# A nanobody against a CatA-like O-acetyltransferase

On this CatA-like O-acetyltransferase from Enterococcaceae, the nanobody covers a surface of strands and loops flanked by helices, where aromatic and aliphatic side chains lie among charged ones. No design here was made or assayed; all structures and binding effects are predictions.

Target sequence: MEFIKINLDTWNRKEHYEHFNALASCSFNVTEKIDITDLISFLKRNQINFYPAYLYLVSKSVNEIKELRMTILDGELGYYSVSNPSYTVFNKQENIFYSLVTEYNDDFELFLATYYQDNKLHKNSKRLSPQNKIGPNTINISSLPWVNFSAFDINLKYDDYLQPIITNGKYVVEQDFLIMPLSIRVNHSVTDGYHVGLFFERFKDNIRELIKNSYLTHR

Starting nanobody: EVQLVESGGGLVQPGGSLTLSCAASTFTFSYFEMAWYRQAPGKKRELVAGVNAGGSTDYMDSVKGRFTISRDNAKNSVYLQMNSLRAEDTAVYYCAAILDRYFGELYWGQGTLVTVSS

Here is the predicted structure of the unmutated complex.
Amino acid sequence: MEFIKINLDTWNRKEHYEHFNALASCSFNVTEKIDITDLISFLKRNQINFYPAYLYLVSKSVNEIKELRMTILDGELGYYSVSNPSYTVFNKQENIFYSLVTEYNDDFELFLATYYQDNKLHKNSKRLSPQNKIGPNTINISSLPWVNFSAFDINLKYDDYLQPIITNGKYVVEQDFLIMPLSIRVNHSVTDGYHVGLFFERFKDNIRELIKNSYLTHR
Amino acid sequence: EVQLVESGGGLVQPGGSLTLSCAASTFTFSYFEMAWYRQAPGKKRELVAGVNAGGSTDYMDSVKGRFTISRDNAKNSVYLQMNSLRAEDTAVYYCAAILDRYFGELYWGQGTLVTVSS
Repeated sequence: MEFIKINLDTWNRKEHYEHFNALASCSFNVTEKIDITDLISFLKRNQINFYPAYLYLVSKSVNEIKELRMTILDGELGYYSVSNPSYTVFNKQENIFYSLVTEYNDDFELFLATYYQDNKLHKNSKRLSPQNKIGPNTINISSLPWVNFSAFDINLKYDDYLQPIITNGKYVVEQDFLIMPLSIRVNHSVTDGYHVGLFFERFKDNIRELIKNSYLTHR
Repeated sequence: EVQLVESGGGLVQPGGSLTLSCAASTFTFSYFEMAWYRQAPGKKRELVAGVNAGGSTDYMDSVKGRFTISRDNAKNSVYLQMNSLRAEDTAVYYCAAILDRYFGELYWGQGTLVTVSS
């Protein structure tokens, strides 16, 4: 993991950053309904749990877009070379959640193995953050599995958090498709509508790539 | 748009048999776990039998050996064969279609009444 500094003097979004960071602070939330029919079919055929596959796909998509990994470290704007999902897990015994971080890996099977190891170690945690050594290079992933939402809105008290917050809702049958709401909140100082659109496109493409790569791997 | 319609309920004597049917009027079963639940007056709704997308079945202990759940994906239907019926089996029986327990929606039918009485 490496923190890569942005050279503000050559960065094409310098004026955007200065405008939204200093003059007109804002963040925005976008929700898209995603057709996950092929993903669900693939997961059920292969007996793969939904949540770790979803976490992989979000993480892979974010790791392809540097604007979704930006932060300030020691007064310097930059981005992490890789970021790991920080996600919620529900403790059914206490009806509360806790958060885990799982190291991202492009290899889907390695990611799944790491996910299951982390969840086994901290099963039914009563502590919000049970892991002791968590790096700063995380992707904030929330889940609202009780609600099929049309829109989702997160507002932070201070608009100095530059990284995205990504939230899914309950998926449902719509006509002949399985449709999941997927929301992303971004800070406009480092992220525009273009990057949000790219995130949703990469998420959909990565579903197709996951299915294709599994076929080629298991020939 | 997922609609589940139960049929086959009625009045039957102890020791008798009934077959419940549930027809889905939309999207294929291949993505759903299908189940039968029942609710007796004054009691909570309870799982009776389930069949997952792969065909594996599960039953509550009190109906094991007496009830058989089956599915016909070509007809988008699930069935509950109930044999050796007892008074305690009296309930409204509900068909349920489950996309995923936590991340996907759960769909219910309207229910069909089964009464086991002399």

Residues are numbered sequentially along each chain, not by an antibody scheme. Each step is compared with the reference, the best design so far, and substitutions carry forward only where stated.

## Step 1: Y102I

Tyr102, in the binder's CDR3 loop, only grazes target Pro145. Y102I is likely to be highly detrimental to binding. No reliable pose emerges, and so light a contact does not explain the loss.

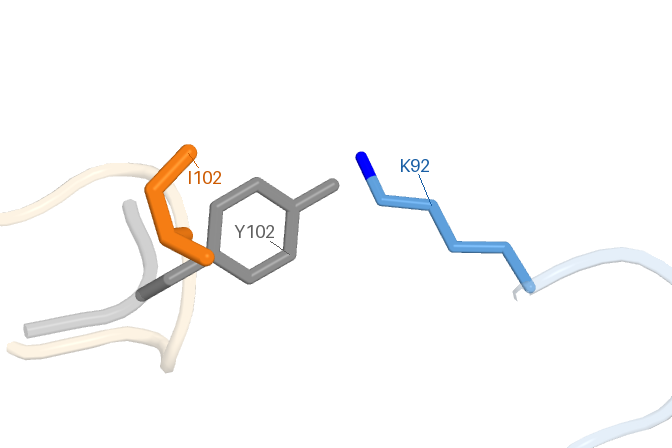
Y102I overlaid on the reference pose, with the old side chain gray, the new one orange and target Lys92 blue. Throughout, dashed lines are the polar contacts of just the one model drawn; some don't hold up in repeat predictions, and the text doesn't count them.

## Step 2: T26N

Thr26, in the binder's CDR1 loop, has no lasting target contact. With T26N, predicted affinity falls sharply. The nanobody cannot be placed with confidence, for reasons the contacts do not reveal.

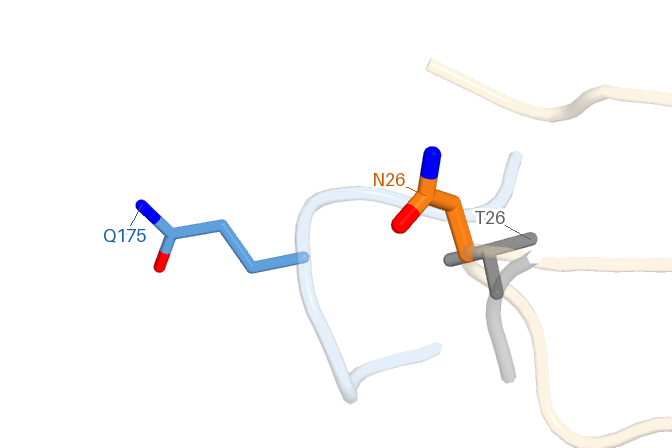
T26N overlaid on the reference pose, with target Gln175.

## Step 3: L99I/F103G

In CDR3, Leu99 touches target Tyr171, Val172, Val173 and Leu178, and its backbone hydrogen-bonds to target Lys44. Binder Phe103 meets target Phe50, Tyr51, Pro145 and Tyr171, pairing backbones with the last.

L99I/F103G appears to impair predicted binding severely, leaving no dependable pose. Losing the ring plausibly empties a hydrophobic site, though either substitution could be responsible.

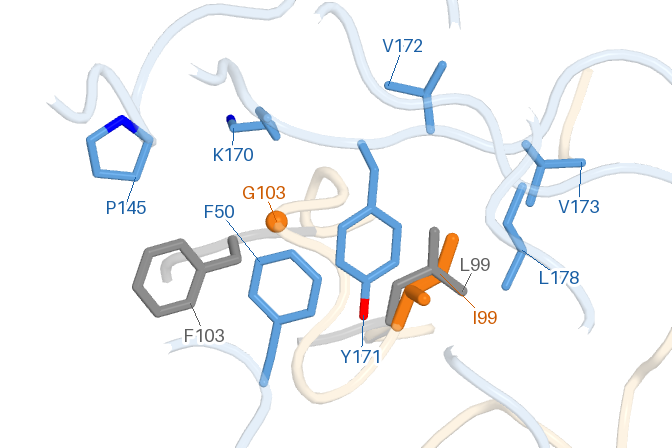
L99I/F103G overlaid on the reference pose, with target Phe50, Pro145, Tyr171 and Leu178.

## Step 4: F27H/F103W

Phe27 in CDR1 rests against target Asp176, while binder Phe103 sits among the target's aromatic rings and Pro145. F27H/F103W is predicted to benefit binding and becomes the reference.

His27 still touches Asp176. Trp103 keeps the phenylalanine's contacts and adds target Ser143, while binder Thr28 and Phe32 gain contacts with target Asp176 and Val173, respectively. The larger indole may fill its site better, and histidine may better suit an acidic neighbor, but neither effect is isolated.

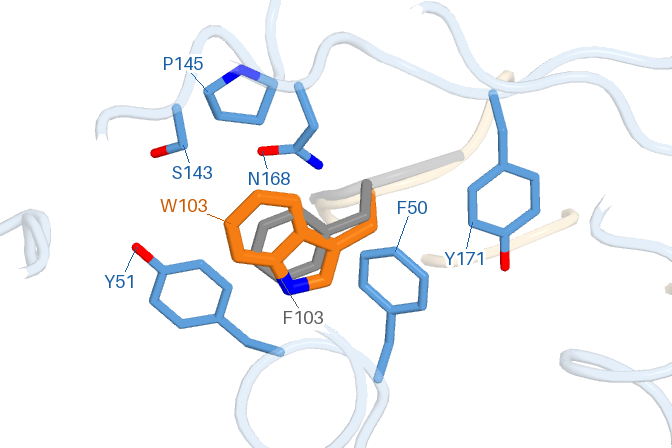
F103W with target Phe50, Tyr51, Ser143, Pro145 and Tyr171.

## Step 5: G104N/Y107R

In CDR3, Gly104 brushes target Lys170 and Tyr171, and Tyr107 hydrogen-bonds to the backbone of target Val173. With G104N/Y107R, computed affinity drops steeply, and the pose becomes uncertain. Asparagine may strain the loop, or arginine may forfeit the hydrogen bond.

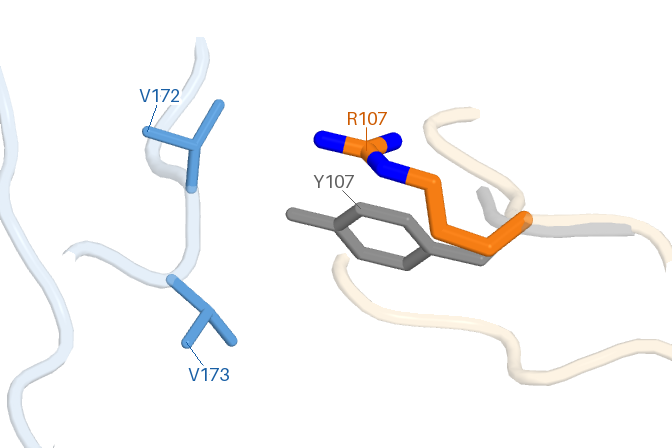
Y107R overlaid on the reference pose, with target Val172 and Val173.

## Step 6: E105L

Glu105 in CDR3 lies against target Lys170 and Val172, forming a salt bridge with the lysine and a backbone-to-backbone hydrogen bond with target Tyr171. E105L appears to weaken modelled binding greatly. No convincing complex results, perhaps because leucine, though similar in size, cannot pair with a charge.

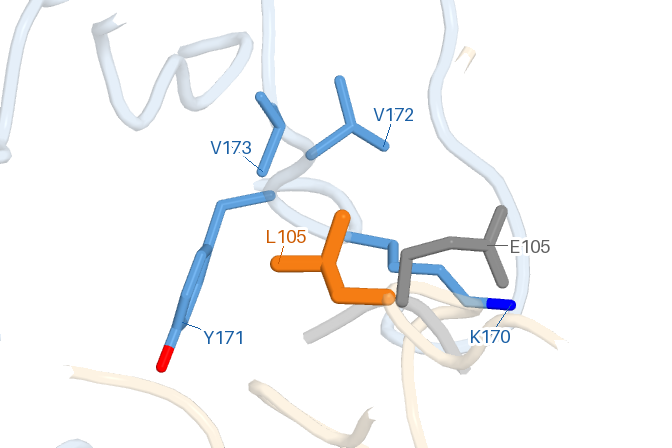
E105L overlaid on the reference pose, with target Lys170, Tyr171 and Val172.

## Step 7: E105Y

Tyrosine now replaces binder Glu105, the partner of target Lys170. E105Y is expected to be very harmful to binding. The pose is unresolved, suggesting that a neutral hydroxyl on a bulky ring cannot stand in for the carboxylate.

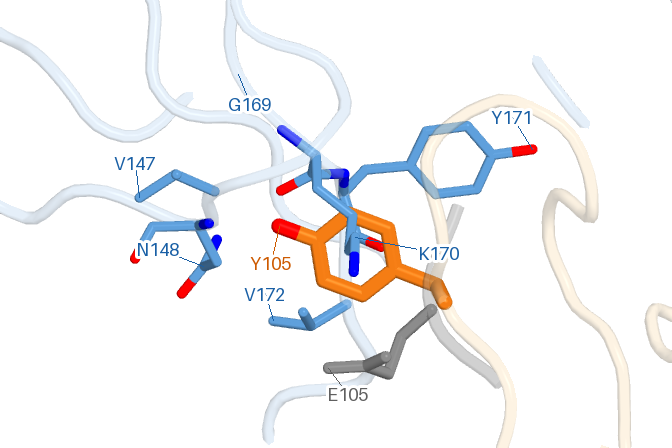
E105Y overlaid on the reference pose, with target Asn148, Lys170 and Val172.

## Step 8: T26F

In the current reference, binder Thr26 lightly touches target Val173 and Gln175. With T26F, predicted affinity falls. Phe26 finds no steady partner, and binder Thr28 and Tyr31 lose contact with target Asp176 and Thr37, respectively. Since asparagine also fares poorly, threonine may help shape CDR1.

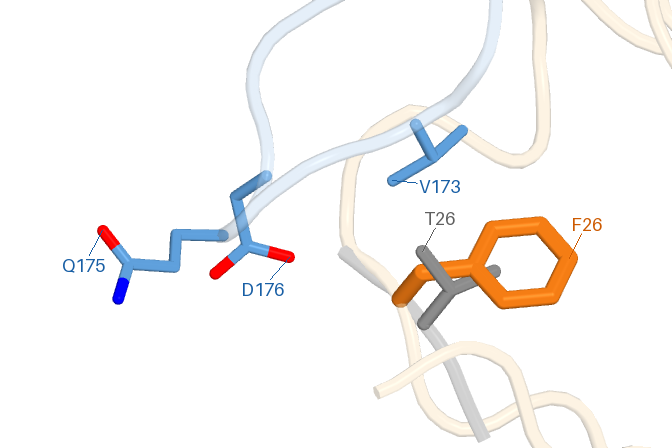
T26F with target Val173, Gln175 and Asp176.

## Step 9: W103H

Binder Trp103 contacts target Phe50, Tyr51, Ser143, Pro145 and Tyr171. W103H appears to damage computed binding badly. No trustworthy pose remains; imidazole is probably too small and polar for this largely hydrophobic site.

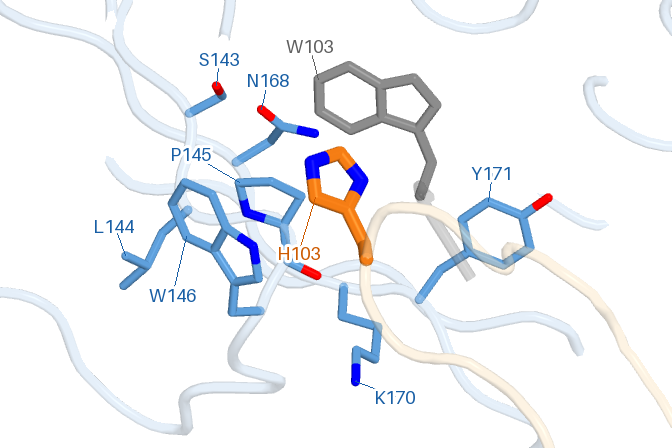
W103H overlaid on the reference pose, with target Ser143, Pro145 and Tyr171.

## Step 10: D100S

Asp100 in CDR3 leans on target Tyr171. D100S is predicted to be strongly detrimental to binding. The nanobody has no assured placement, a larger effect than this contact explains.

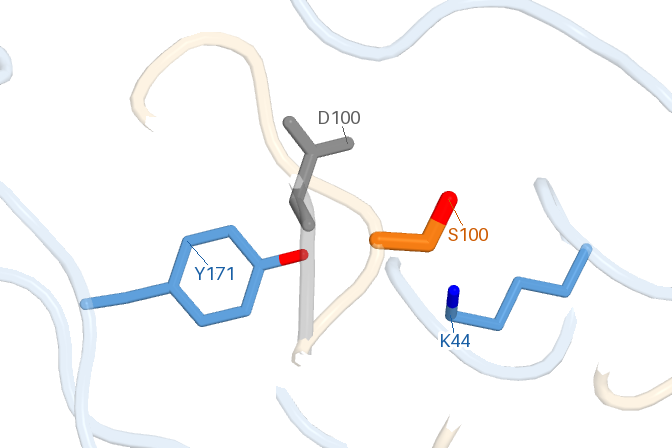
D100S overlaid on the reference pose, with target Lys44 and Tyr171.

## Step 11: H27N

Binder His27 lies against target Asp176. With H27N, modelled affinity rises, and the variant becomes the reference. Asn27 keeps the contact and adds a hydrogen bond to Asp176. Its amide, a good donor for an acidic partner, probably accounts for the gain.

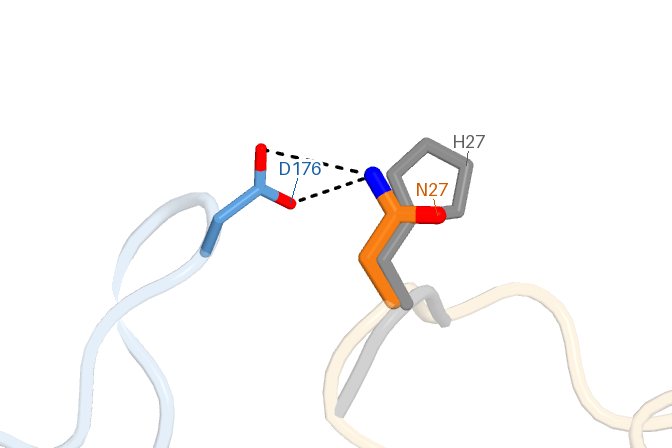
H27N with target Asp176.

## Step 12: D100I

Isoleucine replaces binder Asp100 beside target Tyr171. D100I appears to impair predicted binding heavily, with no settled pose. As neither serine nor isoleucine serves, aspartate's charge or its influence on loop shape may matter.

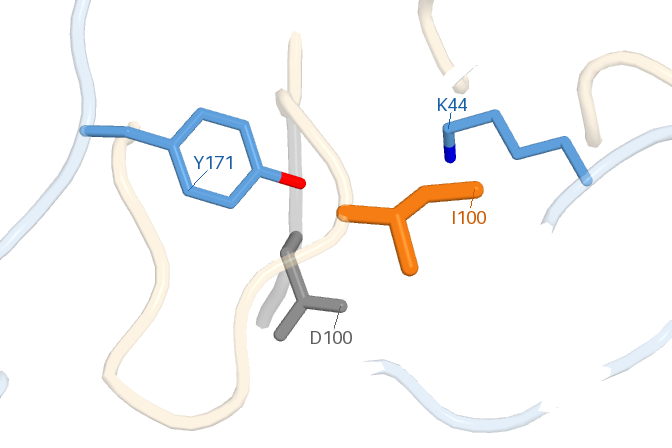
D100I overlaid on the reference pose, with target Lys44 and Tyr171.

## Step 13: L99I/W103M

Binder Leu99 covers target Tyr171 through Val173 and Leu178, while binder Trp103 occupies the aromatic site. L99I/W103M is expected to be highly unfavorable for binding, and yields no credible pose. Branching nearer the backbone may disturb packing at 99, or methionine may lack the flat surface needed at 103; the two cannot be separated.

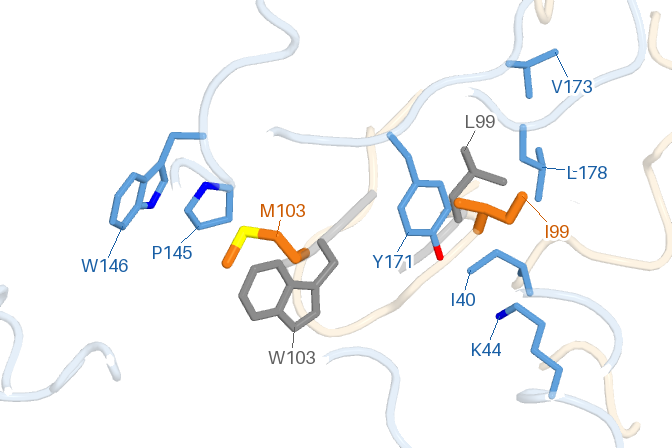
L99I/W103M overlaid on the reference pose, with target Lys44, Pro145, Tyr171 and Leu178.

## Step 14: Y102R

Binder Tyr102 now rests on target Phe90, Lys92 and Pro145. With Y102R, computed affinity plunges and the placement is doubtful. Together with Y102I, this suggests a preference for an aromatic ring; Lys92 may also repel arginine.

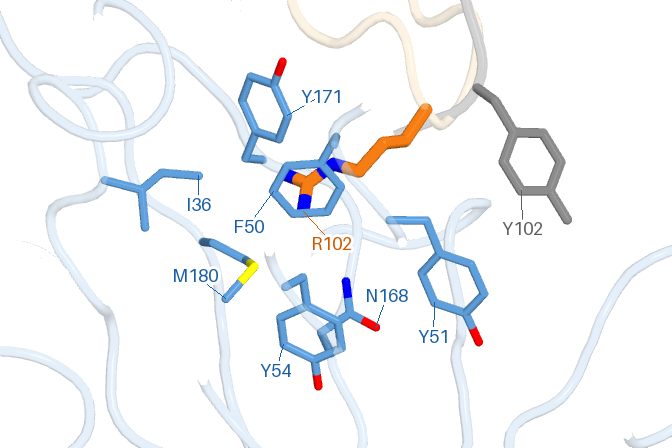
Y102R overlaid on the reference pose, with target Phe50, Tyr51, Tyr54 and Tyr171.

## Step 15: W103I

Isoleucine replaces binder Trp103, which touches target Ser143, Pro145 and the nearby rings. W103I appears to reduce modelled binding drastically. No secure pose is found, implying that hydrophobicity without a broad ring is insufficient.

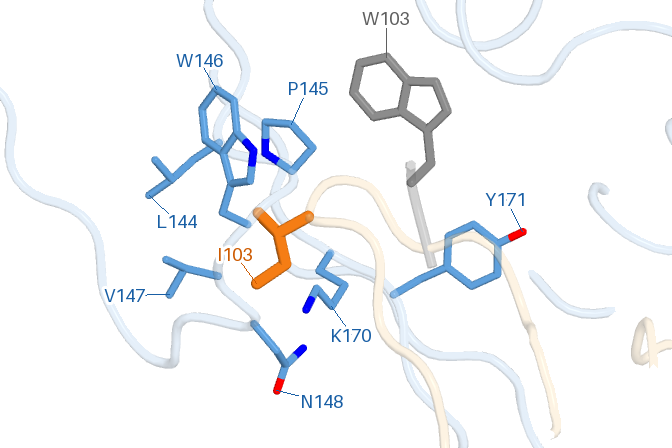
W103I overlaid on the reference pose, with target Pro145, Trp146 and Tyr171.

## Step 16: E105G

E105G removes the binder side chain that meets target Lys170 and Val172. It is predicted to be very detrimental to binding, leaving the complex poorly defined. Glycine may loosen the backbone, but the lost salt bridge is common to all three replacements.

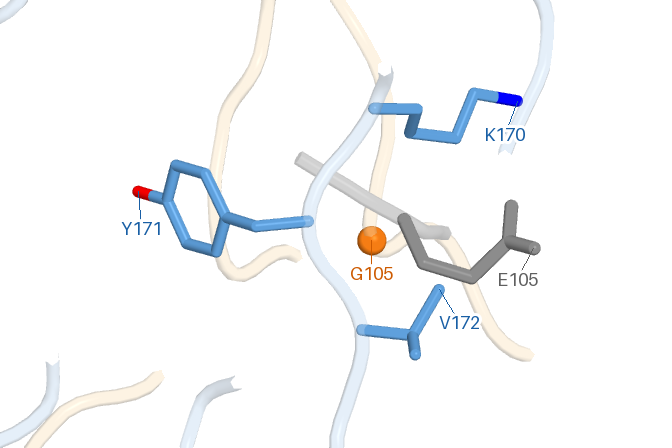
E105G overlaid on the reference pose, with target Lys170, Tyr171 and Val172.

## Step 17: L106T

Leu106 in CDR3 makes no persistent target contact. With L106T, predicted affinity rises, and the substitution is kept. Thr106 also lacks a steady partner, but binder Tyr107 gains packing against target Val173, while binder Thr28 loses contact with target Leu178. The benefit is presumably indirect, perhaps through loop geometry.

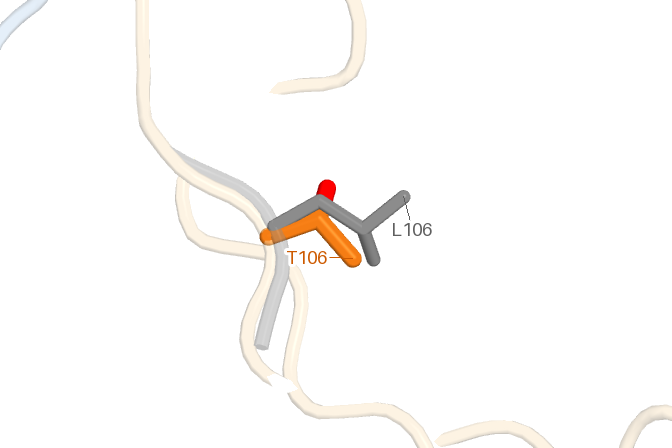
L106T, with no target residue close enough to be drawn.

## The resulting design

The best design carries F27N/F103W/L106T relative to the start. It ranks far higher in predicted binding, and its interface is modelled with confidence.

Final nanobody: EVQLVESGGGLVQPGGSLTLSCAASTNTFSYFEMAWYRQAPGKKRELVAGVNAGGSTDYMDSVKGRFTISRDNAKNSVYLQMNSLRAEDTAVYYCAAILDRYWGETYWGQGTLVTVSS

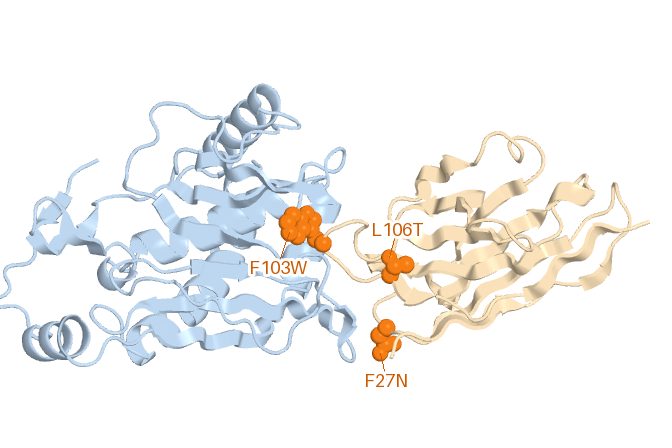
The final complex, with the target pale blue, the binder pale orange and side chains that differ from the start as orange spheres.

## What the target asks of a binder

The predictions favor a CDR3 laid along target Lys170 through Val173, held by backbone hydrogen bonds from binder positions 103 and 105 to target Tyr171. They favor a large aromatic at 103, tryptophan in the best design, and glutamate at 105 opposite target Lys170. Binder Asp100 and Tyr102 are preferred to the alternatives tried. Binder Leu99, Gly104 and Tyr107 seem worth retaining, although they are varied only in paired substitutions.

In CDR1, the predictions favor asparagine at 27, hydrogen-bonded to target Asp176. Threonine is preferred at binder positions 26 and 106 despite little direct contact. The changes to avoid are smaller or nonaromatic side chains at 103, loss of the ring at 102, and loss of the acid at 100 or 105.